Designing a nanobody against a Rhizoctonia solani thioredoxin domain-containing protein

The target is a thioredoxin domain-containing protein from Rhizoctonia solani: MAPIIEIASLPQLNRILEEAAESKKLAILDFYSTTCRPCKAIAPSYETFAEKYKNIVFLKCDIGAAEPVADEYGITTVPAFMFLKNEIKVDQVHGAGEISVKALETAIQKHGTGN

The starting nanobody, numbered sequentially along its chain: EVQLVESGGGLVQAGDSLRLSCTASGRTSRYPAMAWFRQAPGKEREFVSVINWRIGDTDYADSVRGRFSISADSAKNTVYLQMNSLKPEDTAVYYCAVGEYFRRKGRGRVEGYDHWGQGTQVTVSS

In silico complex, binder last:
């Protein structure tokens, strides 16, 4: 079981998004940093969602370790969850300090095809 | 294979507007950046504008900022360049191009783009 894929580079991300689009799967990209307390607080819930919603591609990207990815995607604050369908951004859930678990799951259900 | 076809060029007078289109066929998801470049006689090809198909971000060369606007219709695999307040200095062959990167090095350089159209002539008379 590979619940959440760590994104380290733009070529890697581009390949994964292409594959998700070919399989008609929603992809979610969790932008985080290791010094971000709100990111750490929601991480267990994100892991739970990855186990619950197996038809969704769950990704994460450390903006400090993979700065080129964060830069290309215009990420200035974390946590941020970008929702991509057919490689196109359809939604983003973010806050400058906190994101409710309910808000995140609502967005997952809105854009996902279920579990 | 990605193929790019530009259209919408022509002869206009200074102050006029013109809208260019670039349609991709066989476009793959691997090329989220679509850009316009231009080349005036005797000059090198220069960056005009770029859009990221995935997230909708745009950027412009300083010489066209505020006058030109780039947009995309992803359902039609088409990118548009709306050119307002045209000047004789805007006279050039306009090329569309696609690349893997929007903001990283190479966005403003021809080496950052993998596929190119044949170009469409824009001529702005004074």
């Amino acid at each position: 079981m590979a619940p959440i894929i760590e994104i380290a580079s733009l070529p890697q991300l581009n390949r994964i998004l292409e594959e998700a689009a070919e399989s008609k799967k929603l992809a979610i990209l969790d932008f985080y940093s290791t010094t971000c307390r709100p990111c750490k607080a929601i991480a267990p819930s994100y892991e739970t969602f990855a186990e619950k919603y197996k038809n969704i591609v769950f990704l994460k990207c450390d903006i400090g370790a993979a700065e080129p990815v964060a830069d290309e995607y215009g990420i200035t604050t974390v946590p941020a969850f970008m929702f991509l369908k057919n490689e196109i951004k359809v939604d983003q859930v973010h806050g400058a300090g906190e994101i409710s678990v309910k808000a995140l799951e609502t967005a997952i259900q809105k854009h996902g095809t279920g579990n | 294979e990605v193929q790019l076809v530009e259209s919408g060029g022509g002869l206009v007078q200074a102050g006029d507007s013109l809208r260019l289109s670039c349609t991709a066929s066989g476009r793959t998801s691997r090329y989220p950046a679509m850009a316009w470049f231009r080349q005036a006689p005797g000059k090198e090809r220069e960056f005009v504008s770029v859009i990221n198909w995935r997230i909708g971000d745009t950027d412009y060369a300083d010489s066209v900022r505020g006058r030109f606007s780039i947009s995309a219709d992803s359902a039609k695999n088409t990118v548009y360049l709306q050119m307002n307040s045209l000047k004789p200095e805007d006279t050039a062959v306009y090329y569309c191009a696609v690349g893997e990167y929007f903001r990283r090095k190479g966005r403003g350089r021809v080496e950052g783009y993998d596929h190119w159209g044949q170009g469409t002539q824009v001529t702005v008379s004074s």

Every structure and binding effect here is a computer prediction rather than a measurement.

Trial 1. We begin with R54Y, made in the starting nanobody, our first parent sequence. In CDR2, Arg54 hydrogen-bonds to the target's Asn14 and Tyr73, forms a salt bridge with Glu87 and pairs backbones with Lys89. Predicted affinity falls, so Arg54 stays. The variant cannot be placed reliably, but losing the positive charge is a plausible cause.

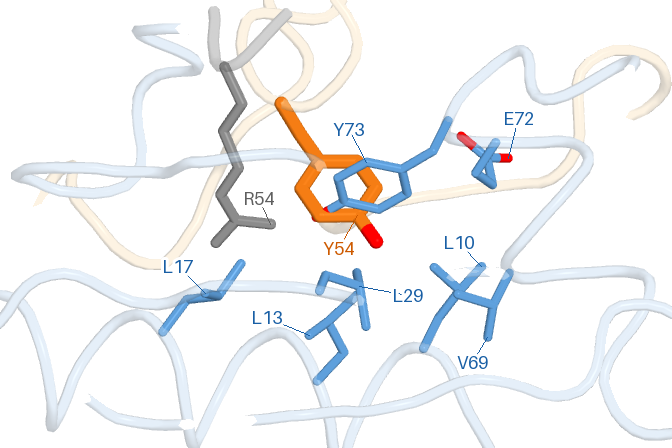
R54Y overlaid on the parent pose near Glu72 and Tyr73, with the old side chain gray, the new one orange and target residues blue. In every panel, a dashed line is a polar contact in that particular model; a bond that most other predictions lack is treated as absent in the text.

Trial 2. Next comes R30S+R103G+R104Y. Arg30 in CDR1 grazes the target's Asn14, Glu18 and Glu87; in CDR3, Arg103 contacts Asp71 and Glu72, and Arg104 contacts Pro68 and Glu72. The variant is inferior by the score and is dropped. Its pose is uncertain. Removing three positive charges facing an acidic surface probably hurts, though we cannot apportion the blame.

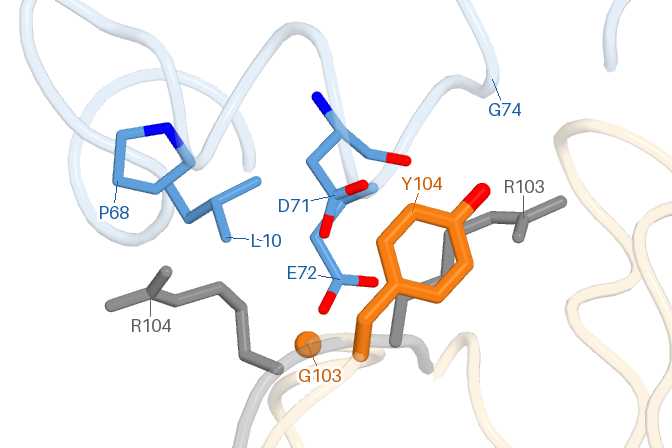
R103G and R104Y overlaid on the parent pose near target Pro68, Asp71 and Glu72.

Trial 3. With R54W we return to the arginine that touches the target's Asn14, Tyr73, Glu87 and Lys89. This is predicted to weaken binding, and the parent sequence stands. No trustworthy pose emerges. As with tyrosine, an aromatic ring seems a poor substitute for a flexible, charged side chain.

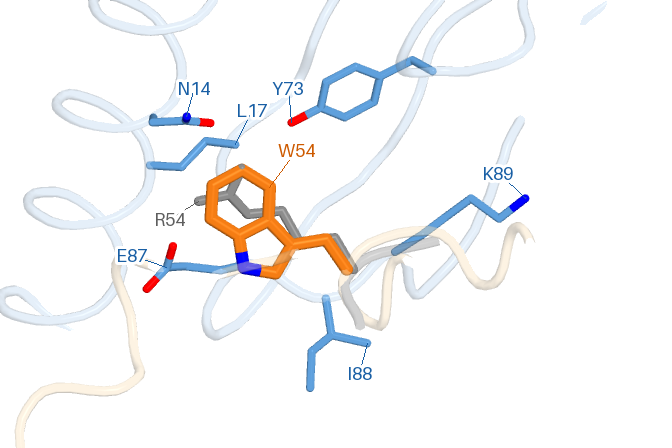
R54W overlaid on the parent pose near target Asn14, Tyr73 and Glu87.

Trial 4. S29R changes a CDR1 serine that rests against the target's Glu18 and Glu87 and hydrogen-bonds to the latter. Predicted affinity rises, and this becomes the parent sequence. Arg29 forms a salt bridge with Glu87, which apparently outweighs the binder's Arg103 losing its hydrogen bond to Asp71 and its packing on Glu72.

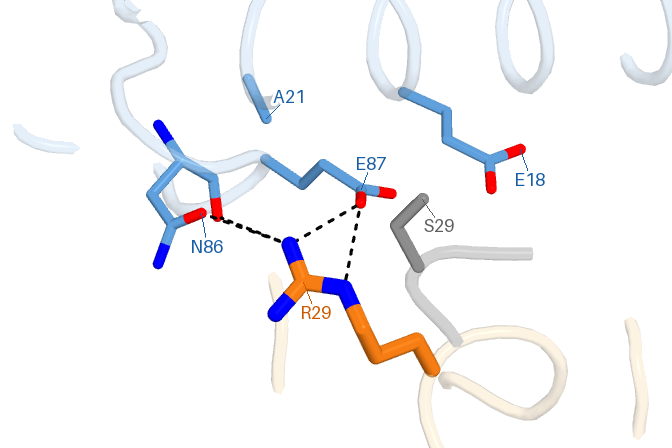
S29R beside target Glu18, Asn86 and Glu87.

Trial 5. R29A puts alanine in place of the arginine now paired with the target's Glu87. The result is inferior by the score, so we keep Arg29. The model gives no dependable pose, but a methyl group can offer Glu87 neither arginine's charge nor serine's hydrogen bond.

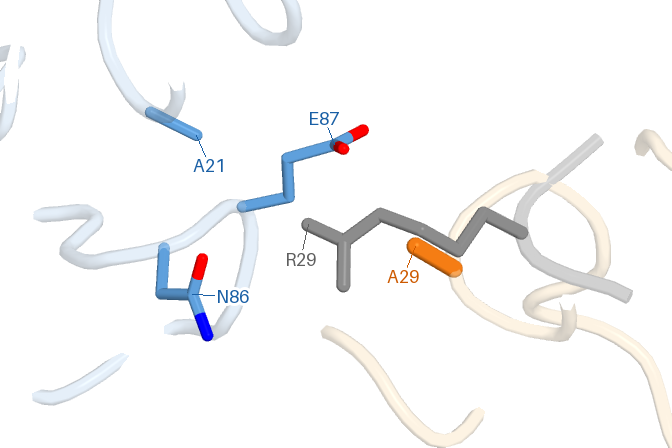
R29A beside target Ala21, Asn86 and Glu87.

Trial 6. Now we try R54S, where the arginine contacts the target's Asn14, Glu87 and Lys89 backbone. Predicted affinity falls sharply, and the replacement is discarded. The binding position is again unresolved. Since a small residue fares badly too, missing charge and reach explain this position better than crowding does.

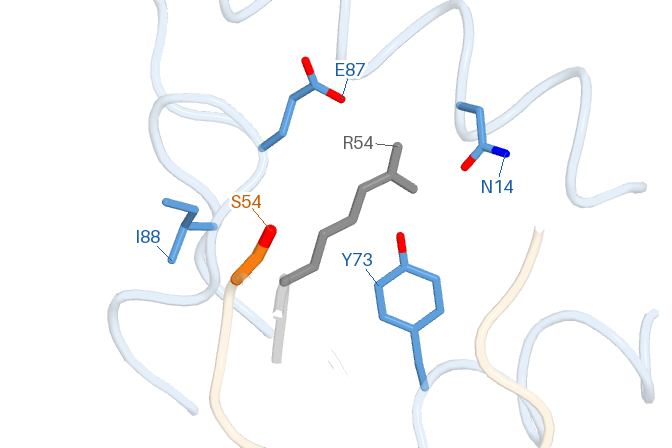
R54S overlaid on the parent pose near target Asn14, Tyr73 and Glu87.

Trial 7. Consider N52R+G56Q+R109Q. In CDR2, Asn52 only brushes the target's Glu72, while Gly56, like Arg109 in CDR3, has no stable contact. The combination is far superior by the score and becomes the parent sequence. Arg52 hydrogen-bonds to the backbone of Asp71 and Glu72, and Gln56 to that of Lys89; Gln109 makes no lasting contact. The binder's Arg54 leaves Asn14 and Glu87 for a salt bridge with Glu72, while its Pro32 gains packing on Glu72 and its Tyr101 on Pro11. Longer CDR2 side chains reaching the target's backbone may explain the gain, but no single replacement can claim it.

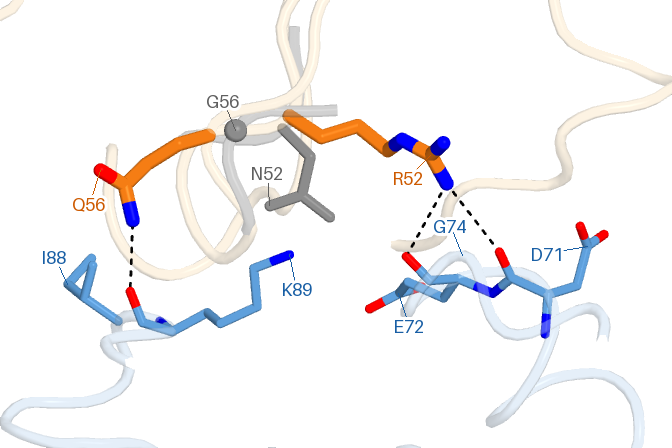
N52R and G56Q with target Asp71, Glu72, Ile88 and Lys89.

Trial 8. G99P alters a CDR3 glycine with no persistent target contact. It is predicted to strengthen binding, and we carry it forward. Pro99 makes no steady contact either, but the binder's Arg104 gains a salt bridge with the target's Asp71. Proline restricts backbone motion, so it may hold the loop in a useful shape.

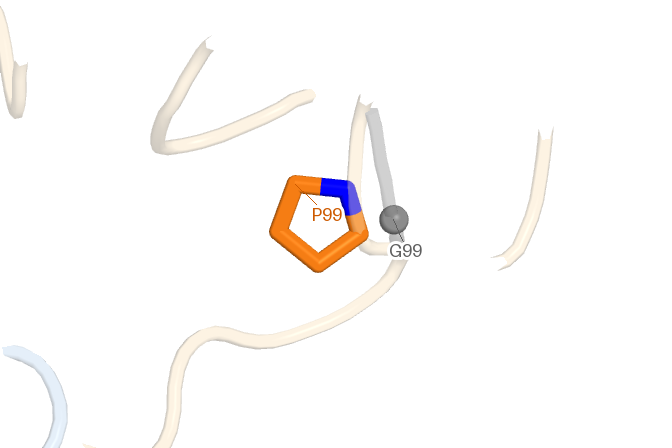
G99P, with no target residue close enough to be drawn.

Trial 9. We turn to R52S+F102Y+R104P. Arg52 binds the backbone of the target's Asp71 and Glu72, Phe102 packs and hydrogen-bonds at Glu72, and Arg104 holds Asp71 through packing, a backbone hydrogen bond and a salt bridge. The score ranks this far inferior, so the parent sequence is unchanged. Tyr102 preserves its contacts, but Ser52 hardly reaches Glu72 and Pro104 merely rests on Asp71. The binder's Arg54 regains Asn14 and Glu87, while the Gln56 bond to Lys89 and an Arg103 salt bridge to Glu67 disappear. The two lost arginines are the likeliest cause, though neither is isolated here.

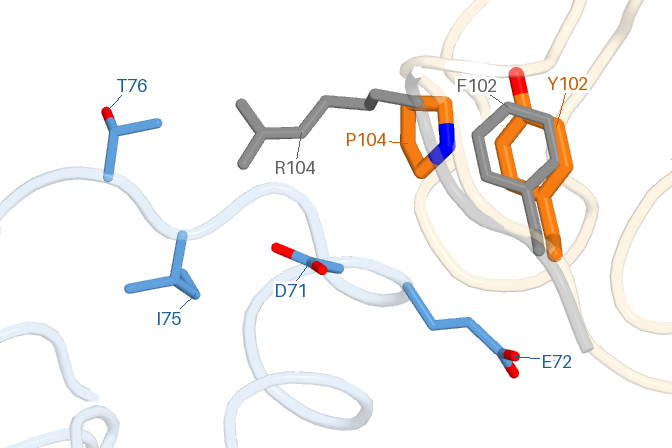
F102Y and R104P with target Asp71, Glu72, Ile75 and Thr76.

Trial 10. Y101R replaces the CDR3 tyrosine lying against the target's Leu10 and Pro11. Predicted affinity falls a long way, and Tyr101 is retained. Arg101 instead packs on Pro68 and forms a salt bridge with Asp71. The binder's Arg30 and Arg54 gain salt bridges to Glu87, but Phe102 loses its hydrogen bond to Glu72, and Arg103 its Glu67 salt bridge and Asp71 packing. New charge pairs apparently cannot repay leaving the nonpolar patch and disturbing the loop.

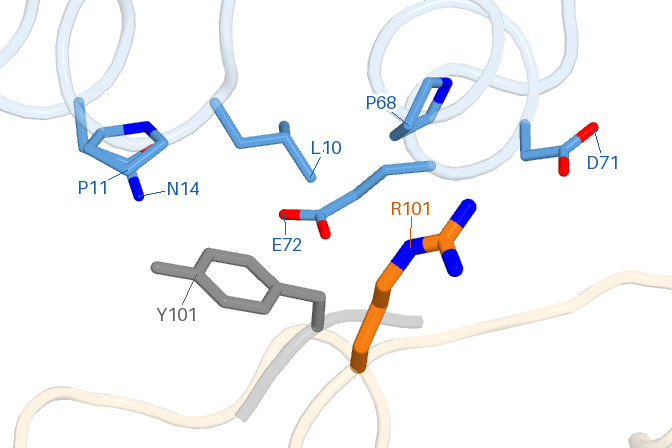
Y101R with target Leu10, Pro11, Pro68 and Asp71.

Trial 11. In F102K, the outgoing phenylalanine packs against the target's Glu72 and hydrogen-bonds to it through the backbone. Binding is predicted to weaken greatly, so we keep Phe102. There is no reliable pose to inspect. The ring may supply packing or loop support that lysine cannot, even beside a negative charge.

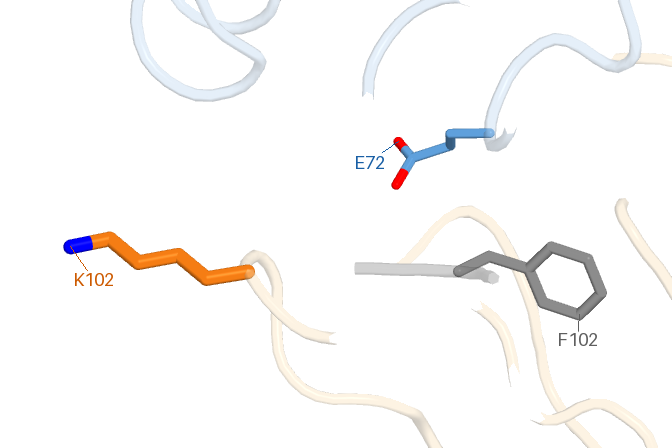
F102K overlaid on the parent pose beside target Glu72.

Trial 12. Y101H revisits the tyrosine covering the target's Leu10 and Pro11. By the score it is inferior, and we set it aside. His101 still touches Leu10 but loses Pro11. The smaller, more polar ring probably covers the patch less well, though it costs less than arginine, which abandons it.

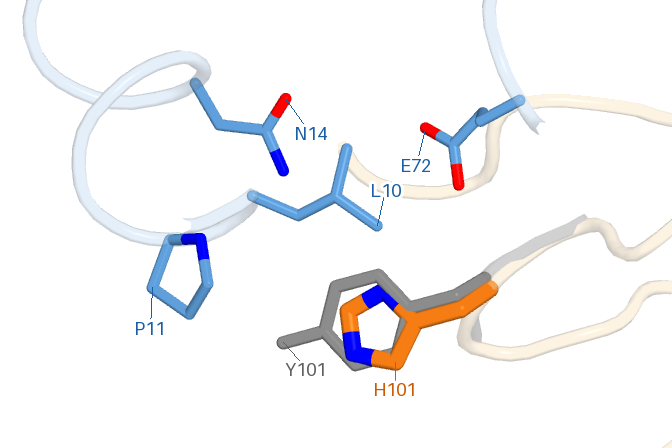
Y101H with target Leu10, Pro11, Asn14 and Glu72.

Trial 13. Then comes R54H, with Arg54 now forming a salt bridge to the target's Glu72 and pairing backbones with Lys89. Predicted affinity falls steeply, and the arginine remains. The variant's placement is uncertain. Histidine is shorter and mostly neutral, so it presumably shares the shortcoming of tyrosine, tryptophan and serine.

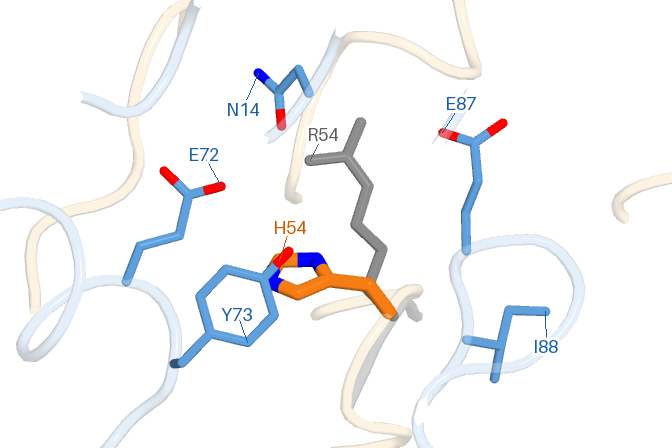
R54H with target Asn14, Glu72, Tyr73 and Glu87.

Trial 14. R52H exchanges the arginine bonded to the backbone of the target's Asp71 and Glu72. The change is predicted to weaken binding and is not kept. His52 packs and hydrogen-bonds at Glu72 but misses Asp71. The binder's Arg54 returns from Glu72 to Asn14 and Glu87, Trp53 gains contact with Glu87, and Gln56 and Phe102 lose their hydrogen bonds. With asparagine and serine also falling short of Asp71, arginine's reach seems to help organize this region.

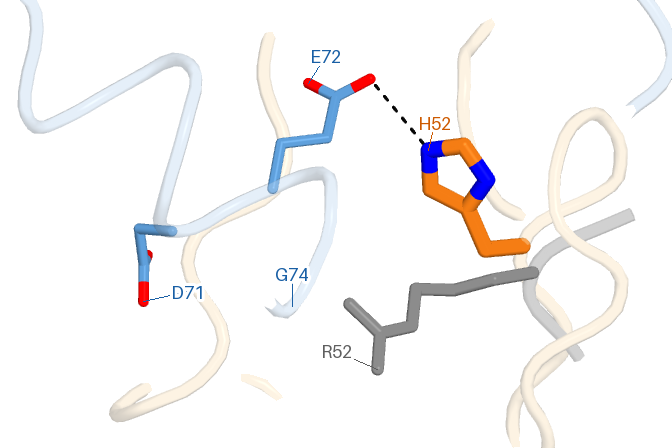
R52H with target Asp71, Glu72 and Gly74.

Trial 15. I55P+Y101T+F102L changes three packing residues: Ile55 in CDR2 lies on the target's Tyr73 and Met82, Tyr101 on Leu10 and Pro11, and Phe102 on Glu72. This variant is far inferior by the score, leaving the parent sequence in place. No convincing pose is found. Losing two rings and constraining CDR2 could each contribute, and we cannot separate them.

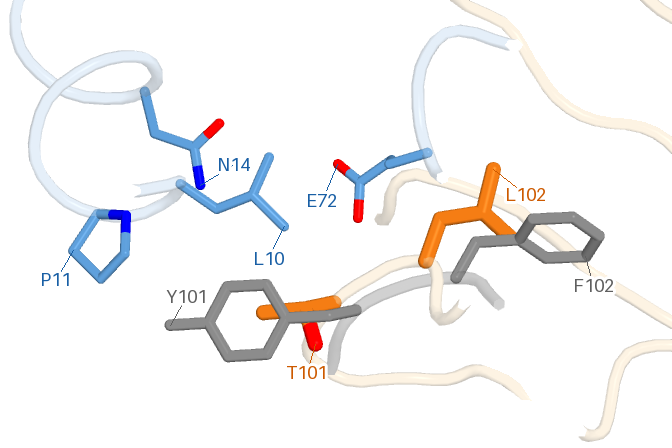
Y101T and F102L overlaid on the parent pose near target Leu10, Pro11 and Glu72.

Trial 16. I55V trims one carbon from the isoleucine touching the target's Tyr73 and Met82. Down goes the predicted affinity, so Ile55 stays. Val55 keeps both partners, and the binder's Arg54 gains a hydrogen bond to Asn14. These contacts do not explain the loss; valine may simply fill the space less snugly.

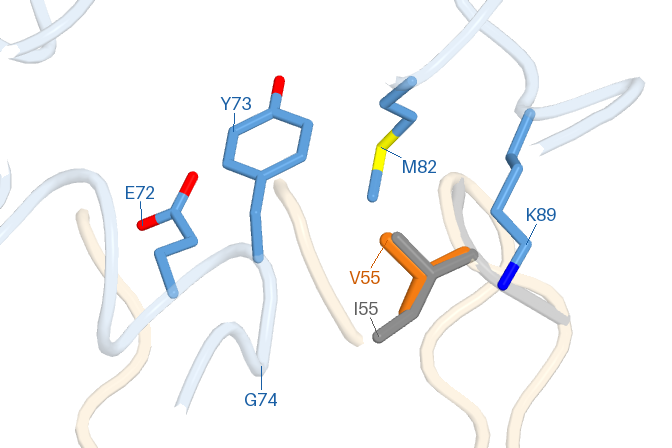
I55V with target Tyr73, Met82 and Lys89.

Trial 17. R30G removes a CDR1 side chain that just skims the target's Asn14. Binding is predicted to weaken, and Arg30 is retained. Gly30 has no stable contact, but so small a change at the interface explains little. Lost long-range attraction or a more flexible loop may be responsible.

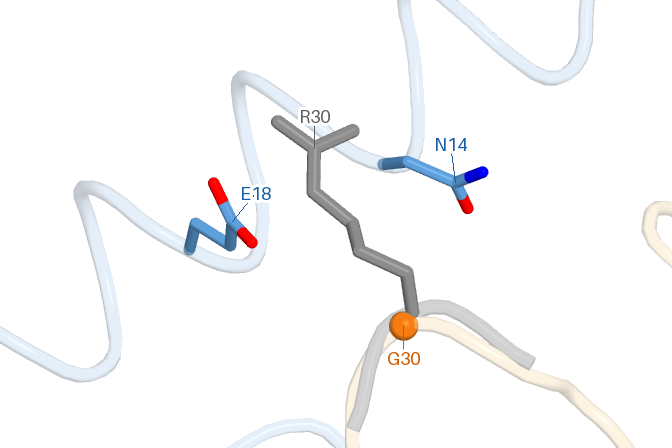
R30G near target Asn14 and Glu18.

The best design overall is therefore the one from trial 8, carrying S29R+N52R+G56Q+G99P+R109Q. It is far superior to the start by the score, and its interface is predicted with confidence: EVQLVESGGGLVQAGDSLRLSCTASGRTRRYPAMAWFRQAPGKEREFVSVIRWRIQDTDYADSVRGRFSISADSAKNTVYLQMNSLKPEDTAVYYCAVPEYFRRKGRGQVEGYDHWGQGTQVTVSS

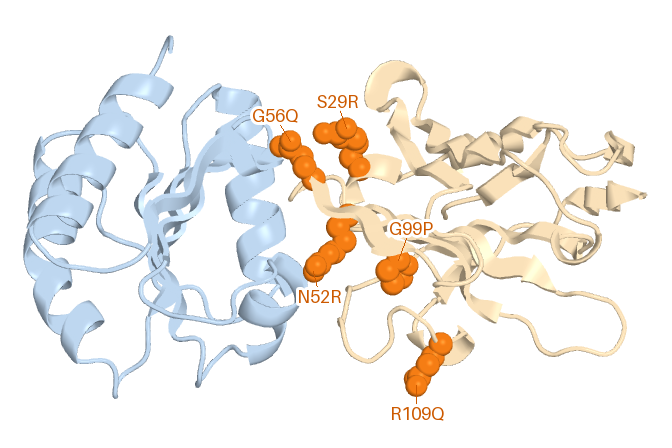
The final complex, with the target pale blue, the binder pale orange and side chains that differ from the start shown as orange spheres.

What does this target want? The predictions favor long, positive side chains around its acidic helix residues, Glu67, Asp71 and Glu72. The binder's Arg52 reaches the backbone of Asp71 and Glu72, Arg54 pairs with Glu72, Arg103 with Glu67 and Asp71, and Arg104 with Asp71. Positions 52 and 54 have the clearest support, since the other two change only in combinations. Arginine is also favored at 29 and 30, although neither holds a firm contact in the final model.

The predictions also favor well-fitted packing: tyrosine at 101 over the target's Leu10 and Pro11, an aromatic ring at 102 against Glu72, and isoleucine at 55 on Tyr73 and Met82. The target's Lys89 backbone offers hydrogen bonds to the Arg54 backbone and to Gln56, and proline at 99 may steady CDR3. They disfavor exchanging the key arginines for short or aromatic residues, shrinking the packing side chains, and putting positive charge at 101 or 102 simply because acidic residues lie nearby.